# Mutating a minibinder against a PhoU domain-containing protein

The target is a PhoU domain-containing protein from the TACK group.

Target sequence: MEYRDKVVELSGFIQGYDGYADSKKSNDVLMRWIVDSVNRITGRLSRFISSYISRTGDLGLLFELIRDASNRIIQDINDRYLNEYPSKVAGEECTLIELDYKIVSIMRKIEALSDEIMFSGGLIGDARFKLDMILEGLKRVGDLMLQRSQLIKSK

Starting binder: MSPLYERLFRRIDLRSLEGMMRYLRRAFGLEPAKARRLARELHEAVKRGDVEAYRRARREILE

Predicted starting complex, target first:
């Protein structure tokens, strides 16, 4: 997918994202979108766990790990990433947009998994797999956001 | 690897091989050959208790 097409697609999902034509604004709306997505995931999973089975079982354990990973992402955004945006990332916008695209792509996939879990209506056949994939996706997003932060700082 | 995650790994439920292949294509947009390969890798890893092979397959699904 061409670099320009990725910016167009991201702006379709994230109002105000413009591929760092306005650096602070693109960063702000991306970070806000990630926080909102993480909160939607945990909200859906919390409702599922509350309505279905004891939080002391395997599903409860996976949910707590997901909450921990989610909280770490939100904390890192609030403590660091809102204040780290390209002010002089010359020639690195393509790489930064690729990271943004990957982060958003993973978030959208794991959000869809959270919807599937919630709409299963208590059918938990592959719920452990789906929860495990959500956890892995959040860890991967965390890693990509760290890479993104390192890229912004490296000039 | 934490002892806690090993307990979770042993309880991972997968769809049938064919079901998992179709699911990986639908949910993650994987090409048919890649979905088939990764579905098999997940199943074999779970069958033989190979947590590292399972984790490698998961990472590839999200790529």
């Amino acid at each position: 997918m061409e670099y320009r097409d990725k910016v167009v697609e991201l702006s379709g999902f994230i109002q105000g994202y413009d591929g760092y034509a306005d650096s602070k604004k693109s960063n702000d709306v991306l970070m806000r979108w990630i926080v909102d997505s993480v909160n939607r995931i945990t909200g859906r999973l919390s409702r599922f766990i509350s309505s279905y089975i004891s939080r002391t079982g395997d599903l409860g354990l996976l949910f707590e790990l997901i909450r921990d990973a989610s909280n770490r992402i939100i904390q890192d955004i609030n403590d660091r990433y809102l204040n780290e945006y390209p002010s002089k990332v010359a020639g690195e916008e393509c790489t930064l947009i690729e990271l943004d695209y990957k982060i958003v792509s993973i978030m959208r996939k794991i959000e869809a998994l959270s919807d599937e879990i919630m709409f299963s209506g208590g059918l938990i056949g592959d719920a452990r797999f789906k929860l495990d994939m959500i956890l892995e996706g959040l860890k991967r997003v965390g890693d990509l956001m760290l890479q993104r932060s390192q890229l912004i700082k490296s000039k | 690897m934490s002892p806690l995650y090993e307990r979770l790994f042993r309880r991972i439920d997968l769809r049938s091989l064919e079901g998992m292949m179709r699911y990986l294509r639908r949910a993650f947009g994987l090409e048919p050959a890649k979905a088939r390969r990764l579905a098999r890798e997940l199943h074999e890893a779970v069958k033989r208790g190979d947590v590292e092979a399972y984790r490698r397959a998961r990472r590839e699904i999200l790529e």

All structures and outcomes here are a model's predictions, and none has been checked by experiment.

## L8N/L62E

Binder L8 packs against target L61 and L62. The binder's own L62 rests on target M133 and E136. Is predicted binding lost with L8N/L62E?

Yes, it falls sharply, and the model cannot place the binder with confidence. Both mutations make a greasy contact polar, and the glutamate may also repel target E136.

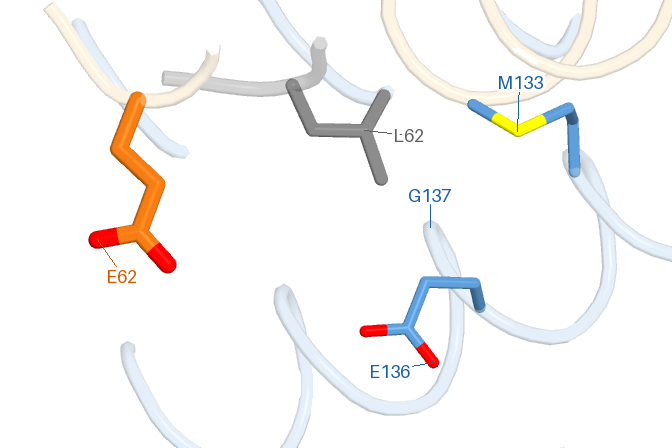
Binder L62E laid onto the earlier pose near target M133, E136 and G137, with the old side chain gray, the new one orange and target residues blue. Throughout, dashed lines are the polar contacts of just the one model drawn; the discussion ignores those that don't recur across predictions.

## D13S/L42F

Binder D13, in a loop, grazes target G125, D126 and F129, while binder L42 packs on F129. How should D13S/L42F rank against the working design in predicted binding?

Far below it. No reliable pose emerges. A bulkier ring at 42 might crowd target F129, but the serine could also be responsible.

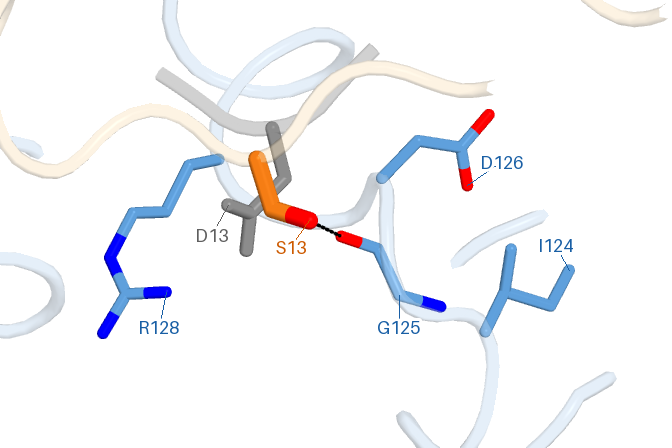
Binder D13S near target I124, G125, D126 and R128.

## I12F/F28I

Binder I12 sits against target R128 and D132, and binder F28 covers target K109, L113 and M133. Does I12F/F28I strengthen or weaken the modelled complex?

It weakens it greatly, leaving the pose uncertain. Moving aromatic bulk from helix 2 to the loop may spoil the fit at either place.

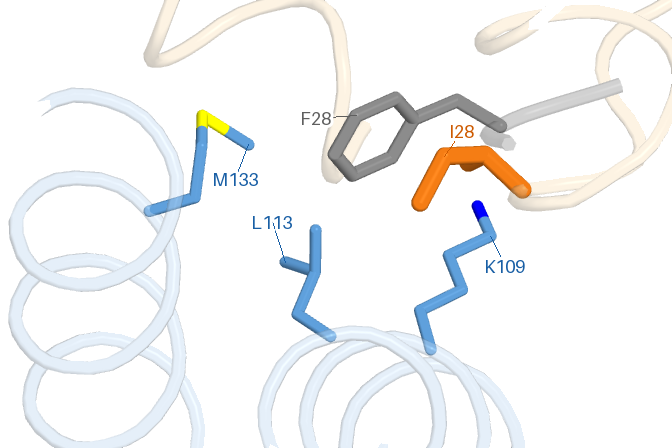
Binder F28I near target K109, L113 and M133.

## L8F/Y23K

Binder L8 lies on the target's leucine pair. Binder Y23 hydrogen-bonds to target E116 and packs on F129 and K130. Is predicted binding worse or better with L8F/Y23K?

Much worse. The phenylalanine trades target L61 for R128. The lysine forms a salt bridge with target D126, but gives up E116 and approaches the like-charged K130. The new bridge apparently cannot cover these losses.

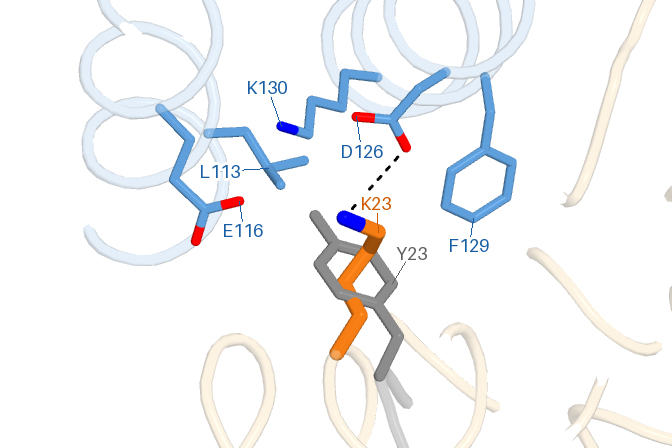
Binder Y23K near target L113, E116, D126, F129 and K130.

## L14R/R25A

Binder L14 packs on target F129, whereas binder R25 has no stable contact. Does L14R/R25A cost predicted binding?

Yes, a great deal. Neither new residue holds on to the target, and the binder's Y5 hydrogen bond to target D132 and R11 salt bridge to target D58 disappear. Losing hydrophobic cover on F129 is a plausible cause.

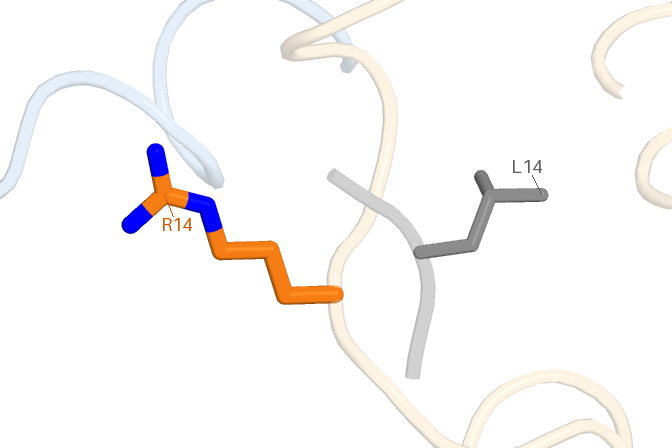
Binder L14R, with the old binder laid onto the new pose and no target residue close enough to draw.

## I12Y/M20E

Binder I12 touches target R128 and D132, and binder M20 is another partner of target F129. Where should I12Y/M20E rank in predicted binding?

Far below the working design, with no trustworthy pose. A charge beside F129 is probably costly, and a ring may suit position 12 poorly.

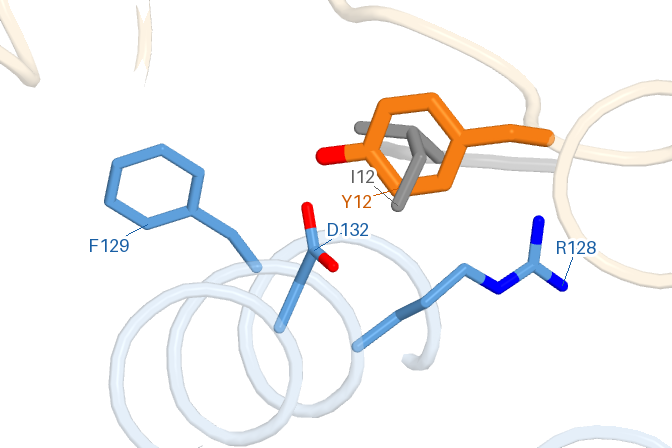
Binder I12Y near target R128, F129 and D132.

## R58K/E63D

Binder R58, in helix 4, packs on target M133 and forms salt bridges with D132 and E136. The binder's terminal E63 makes a backbone hydrogen bond with target K102. Does R58K/E63D make the modelled complex stronger or weaker?

Stronger, and this becomes the working design. The lysine keeps the arginine's contacts, while the aspartate pairs with target R140. Binder Y5 also settles against target L65, D132 and L135. The added charge pair and packing may outweigh a lost bridge between binder R26 and target E116.

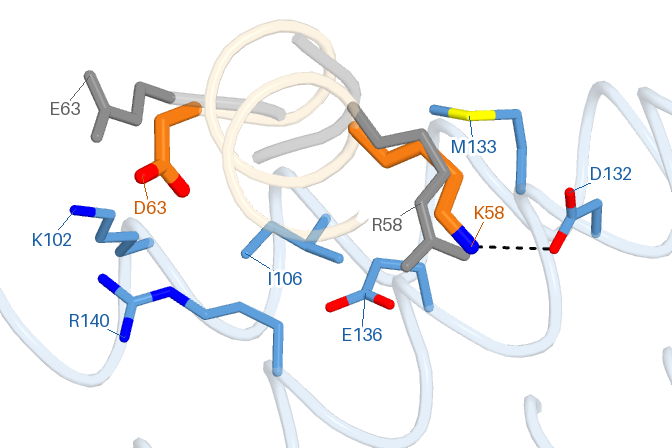
Binder R58K/E63D near target K102, I106, D132, M133, E136 and R140.

## L4A/I12M

In the new working design, binder L4 only brushes target L61 and L65, and binder I12 only brushes R128 and D132. Is binding expected to be worse or better with L4A/I12M?

Better, so both mutations carry forward. The alanine packs on target L61 and the methionine on R128. A smaller residue may let helix 1 sit closer, while flexible methionine can lie along the arginine's hydrocarbon stem.

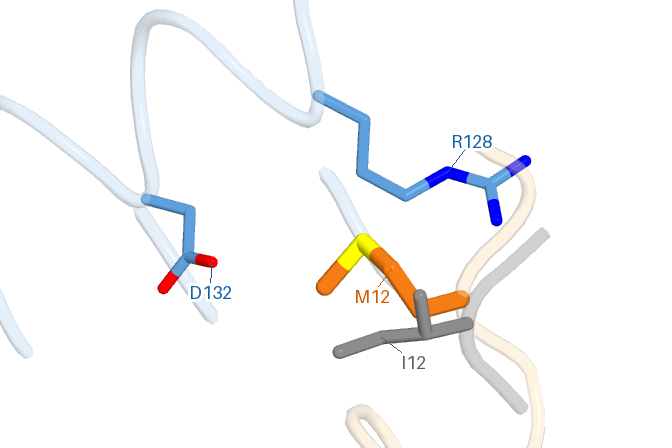
Binder I12M near target R128 and D132.

## R11F/R55K

Binder R11 pairs with target D58 and makes a backbone hydrogen bond with R128. Binder R55 pairs with target E136. Is predicted binding lost with R11F/R55K?

Yes, it declines. The phenylalanine finds no lasting contact, and the lysine scarcely reaches E136. Giving up these salt bridges is the likely cost, along with looser packing by helix 1.

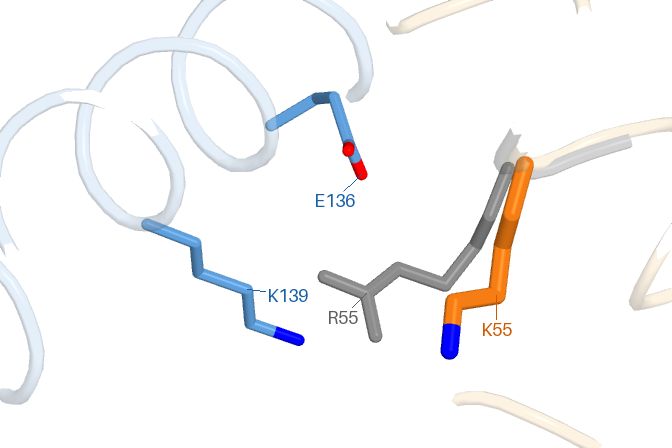
Binder R55K near target E136 and K139.

## I61M/L62K

Binder I61 and L62 both pack on target M133. Binder L62 also touches target E136 and makes a backbone hydrogen bond with K109. How should I61M/L62K rank in predicted binding?

Far below the working design, and without a confident pose. Position 62 has now fared badly with either charge, suggesting a need for hydrophobic packing, though neither mutation was tested alone.

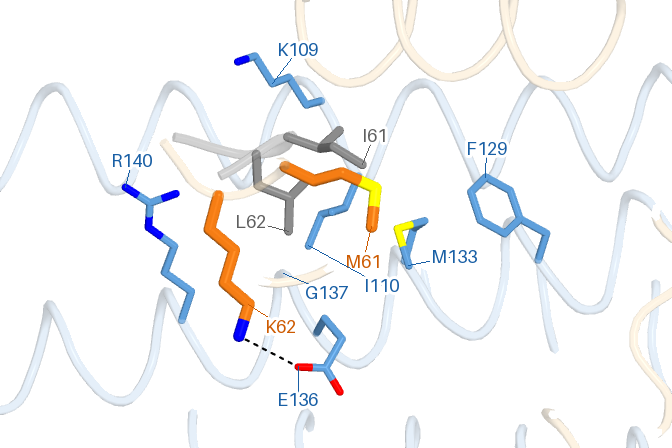
Binder I61M/L62K near target K109, I110, F129, M133, E136, G137 and R140.

## M12Y/K58Y

Binder M12 lies on target R128, and binder K58 bridges target D132 and E136. Does M12Y/K58Y strengthen or weaken the predicted complex?

It weakens it, and the binder docks differently. Its Y12 has no steady partner, while Y58 moves to the target patch around L113 and F129, hydrogen-bonding to E116. Without a positive charge at 58, the original pose may lose an anchor.

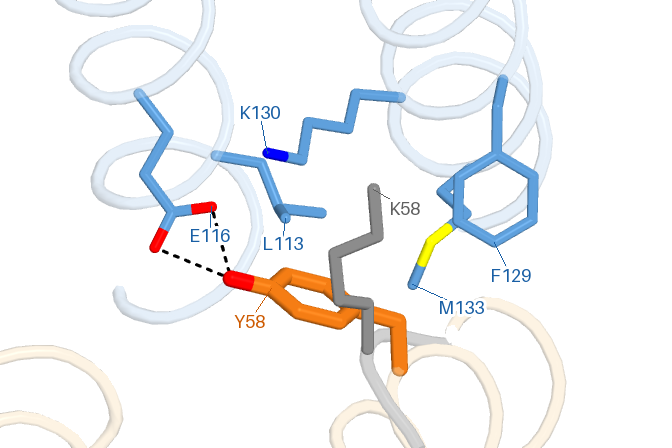
Binder K58Y near target L113, E116, F129, K130 and M133, with the old binder laid onto the new pose.

## Y23D/L62R

Binder Y23 hydrogen-bonds to target E116 and packs on F129 and K130, while binder L62 covers target M133 and E136. Is modelled binding worse or better with Y23D/L62R?

Far worse, and the pose shifts. The aspartate pairs with target K130 but sits near the acidic E116 and D126. The arginine leaves M133, making a backbone hydrogen bond with target R140 instead. With both charges around it, position 23 seems to suit a neutral residue.

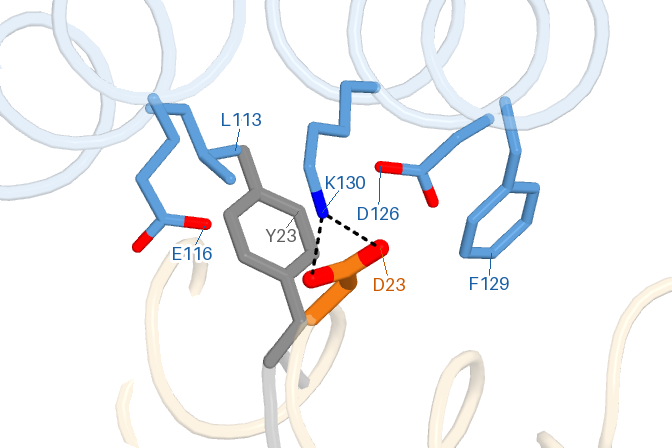
Binder Y23D near target L113, E116, D126, F129 and K130, with the old binder laid onto the new pose.

## Y5H/K58R/D63Y

Binder Y5 packs on target L65 and L135 and hydrogen-bonds to D132. Binder K58 pairs with target D132 and E136, and binder D63 with R140. Does predicted binding suffer with Y5H/K58R/D63Y?

Yes, severely. The histidine barely reaches target L135 and K139. The tyrosine hydrogen-bonds to target E136 and packs on R140, but cannot form a salt bridge. The arginine keeps both bridges, so positions 5 and 63 are the likelier causes.

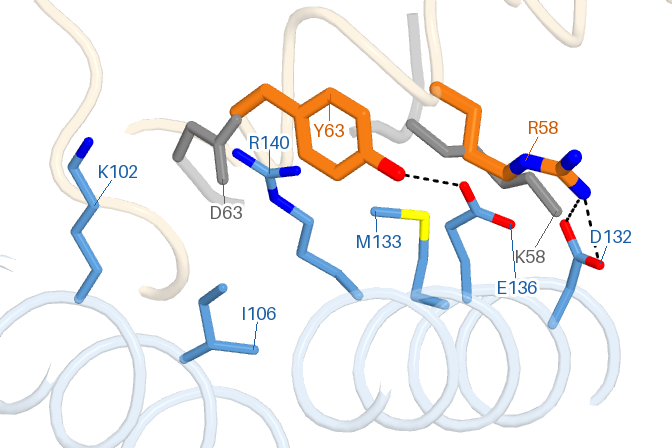
Binder K58R/D63Y near target K102, I106, D132, M133, E136 and R140.

## L8V/D13P/K47R

Binder L8 packs on target D58, L61 and L62. Binder D13 grazes target R128, and binder K47 has no regular partner. How should L8V/D13P/K47R rank in predicted binding?

Above the working design, which it replaces. The valine keeps target D58 and L62, the proline packs on G125 and R128, and the arginine stays out of contact. Binder Y5 gains target L62 but loses L135, and binder M12 reaches F129. Proline may stiffen the loop in a useful shape, though its share of the gain is unknown.

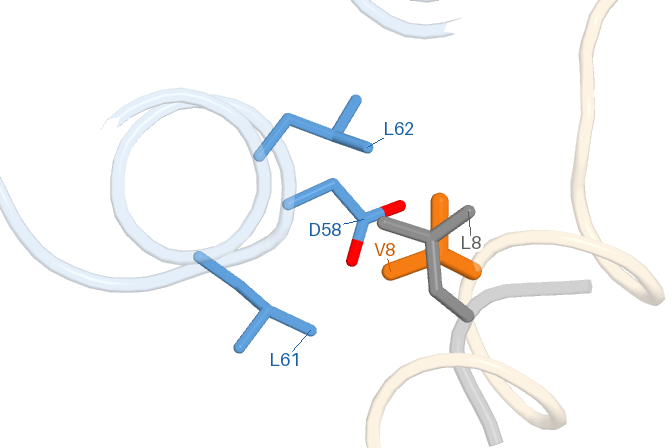
Binder L8V near target D58, L61 and L62.

## F28M/K58P

Binder F28 packs on target L113 and M133, and binder K58 still bridges target D132 and E136. Does F28M/K58P strengthen or weaken the computed complex?

It weakens it. The methionine keeps the ring's partners and adds target F129. The proline touches target M133 and E136 but forms no salt bridges. The missing charge probably matters, and proline may also distort helix 4.

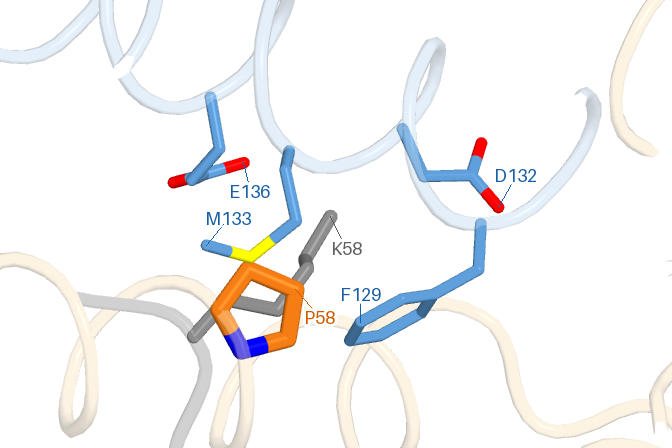
Binder K58P near target F129, D132, M133 and E136.

## V8R/R15K

Binder V8 packs on target D58 and L62. Binder R15 pairs with target D126, close to K130. Is predicted binding worse or better with V8R/R15K?

Much worse. The lysine keeps D126 and the arginine pairs with D58, but binder A4 and Y5 lose their packing on the target's leucines, and Y5 its hydrogen bond to D132. A long, charged residue at 8 probably unseats helix 1.

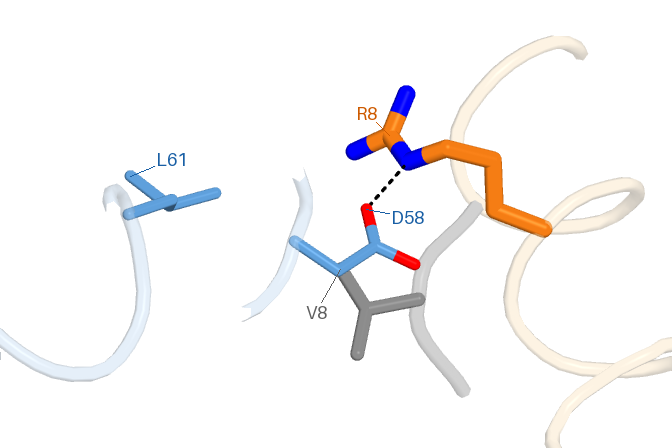
Binder V8R near target D58 and L61, with the old binder laid onto the new pose.

## The final design

The best design carries L4A/L8V/I12M/D13P/K47R/R58K/E63D. It is predicted to bind far better than the starting binder, and the model is confident in its interface.

Final binder: MSPAYERVFRRMPLRSLEGMMRYLRRAFGLEPAKARRLARELHEAVRRGDVEAYRRAKREILD

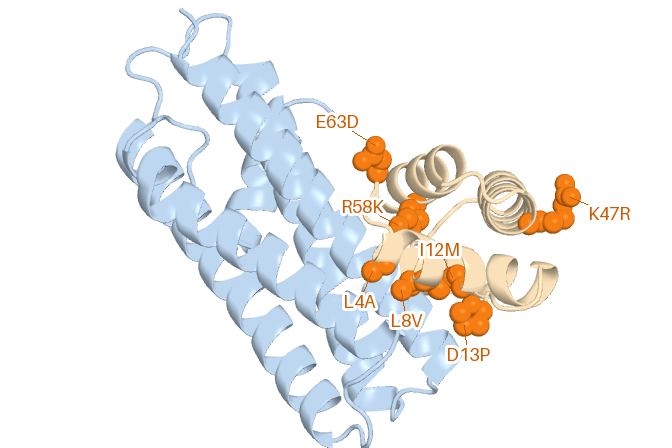
The final complex, with the target pale blue, the binder pale orange and side chains that differ from the start as orange spheres.

## What this target wants

Every trial combined mutations, so preferences at single positions remain inferences.

The predictions favor hydrophobic cover on target F129, from binder M12, L14, M20, Y23 and L42, and on M133, from binder F28, I61 and L62. Near the target's L61 and L62, they favor small nonpolar residues at binder positions 4 and 8. Proline at binder position 13 fits against target G125 and R128.

Around this packing, the favored design uses tyrosines for hydrogen bonds: binder Y5 and Y54 to target D132, and Y23 to E116. Its charges complement the target's, with binder R11 facing D58, R15 facing D126, K58 facing D132 and E136, R59 facing E136 and D143, and D63 facing R140.

The predictions argue against charges at binder positions 8, 14, 20, 23 and 62, aromatic rings at 8 and 12, and removing the charge at 11, 58 or 63. In these models, a new salt bridge did not rescue a design that gave up its packing.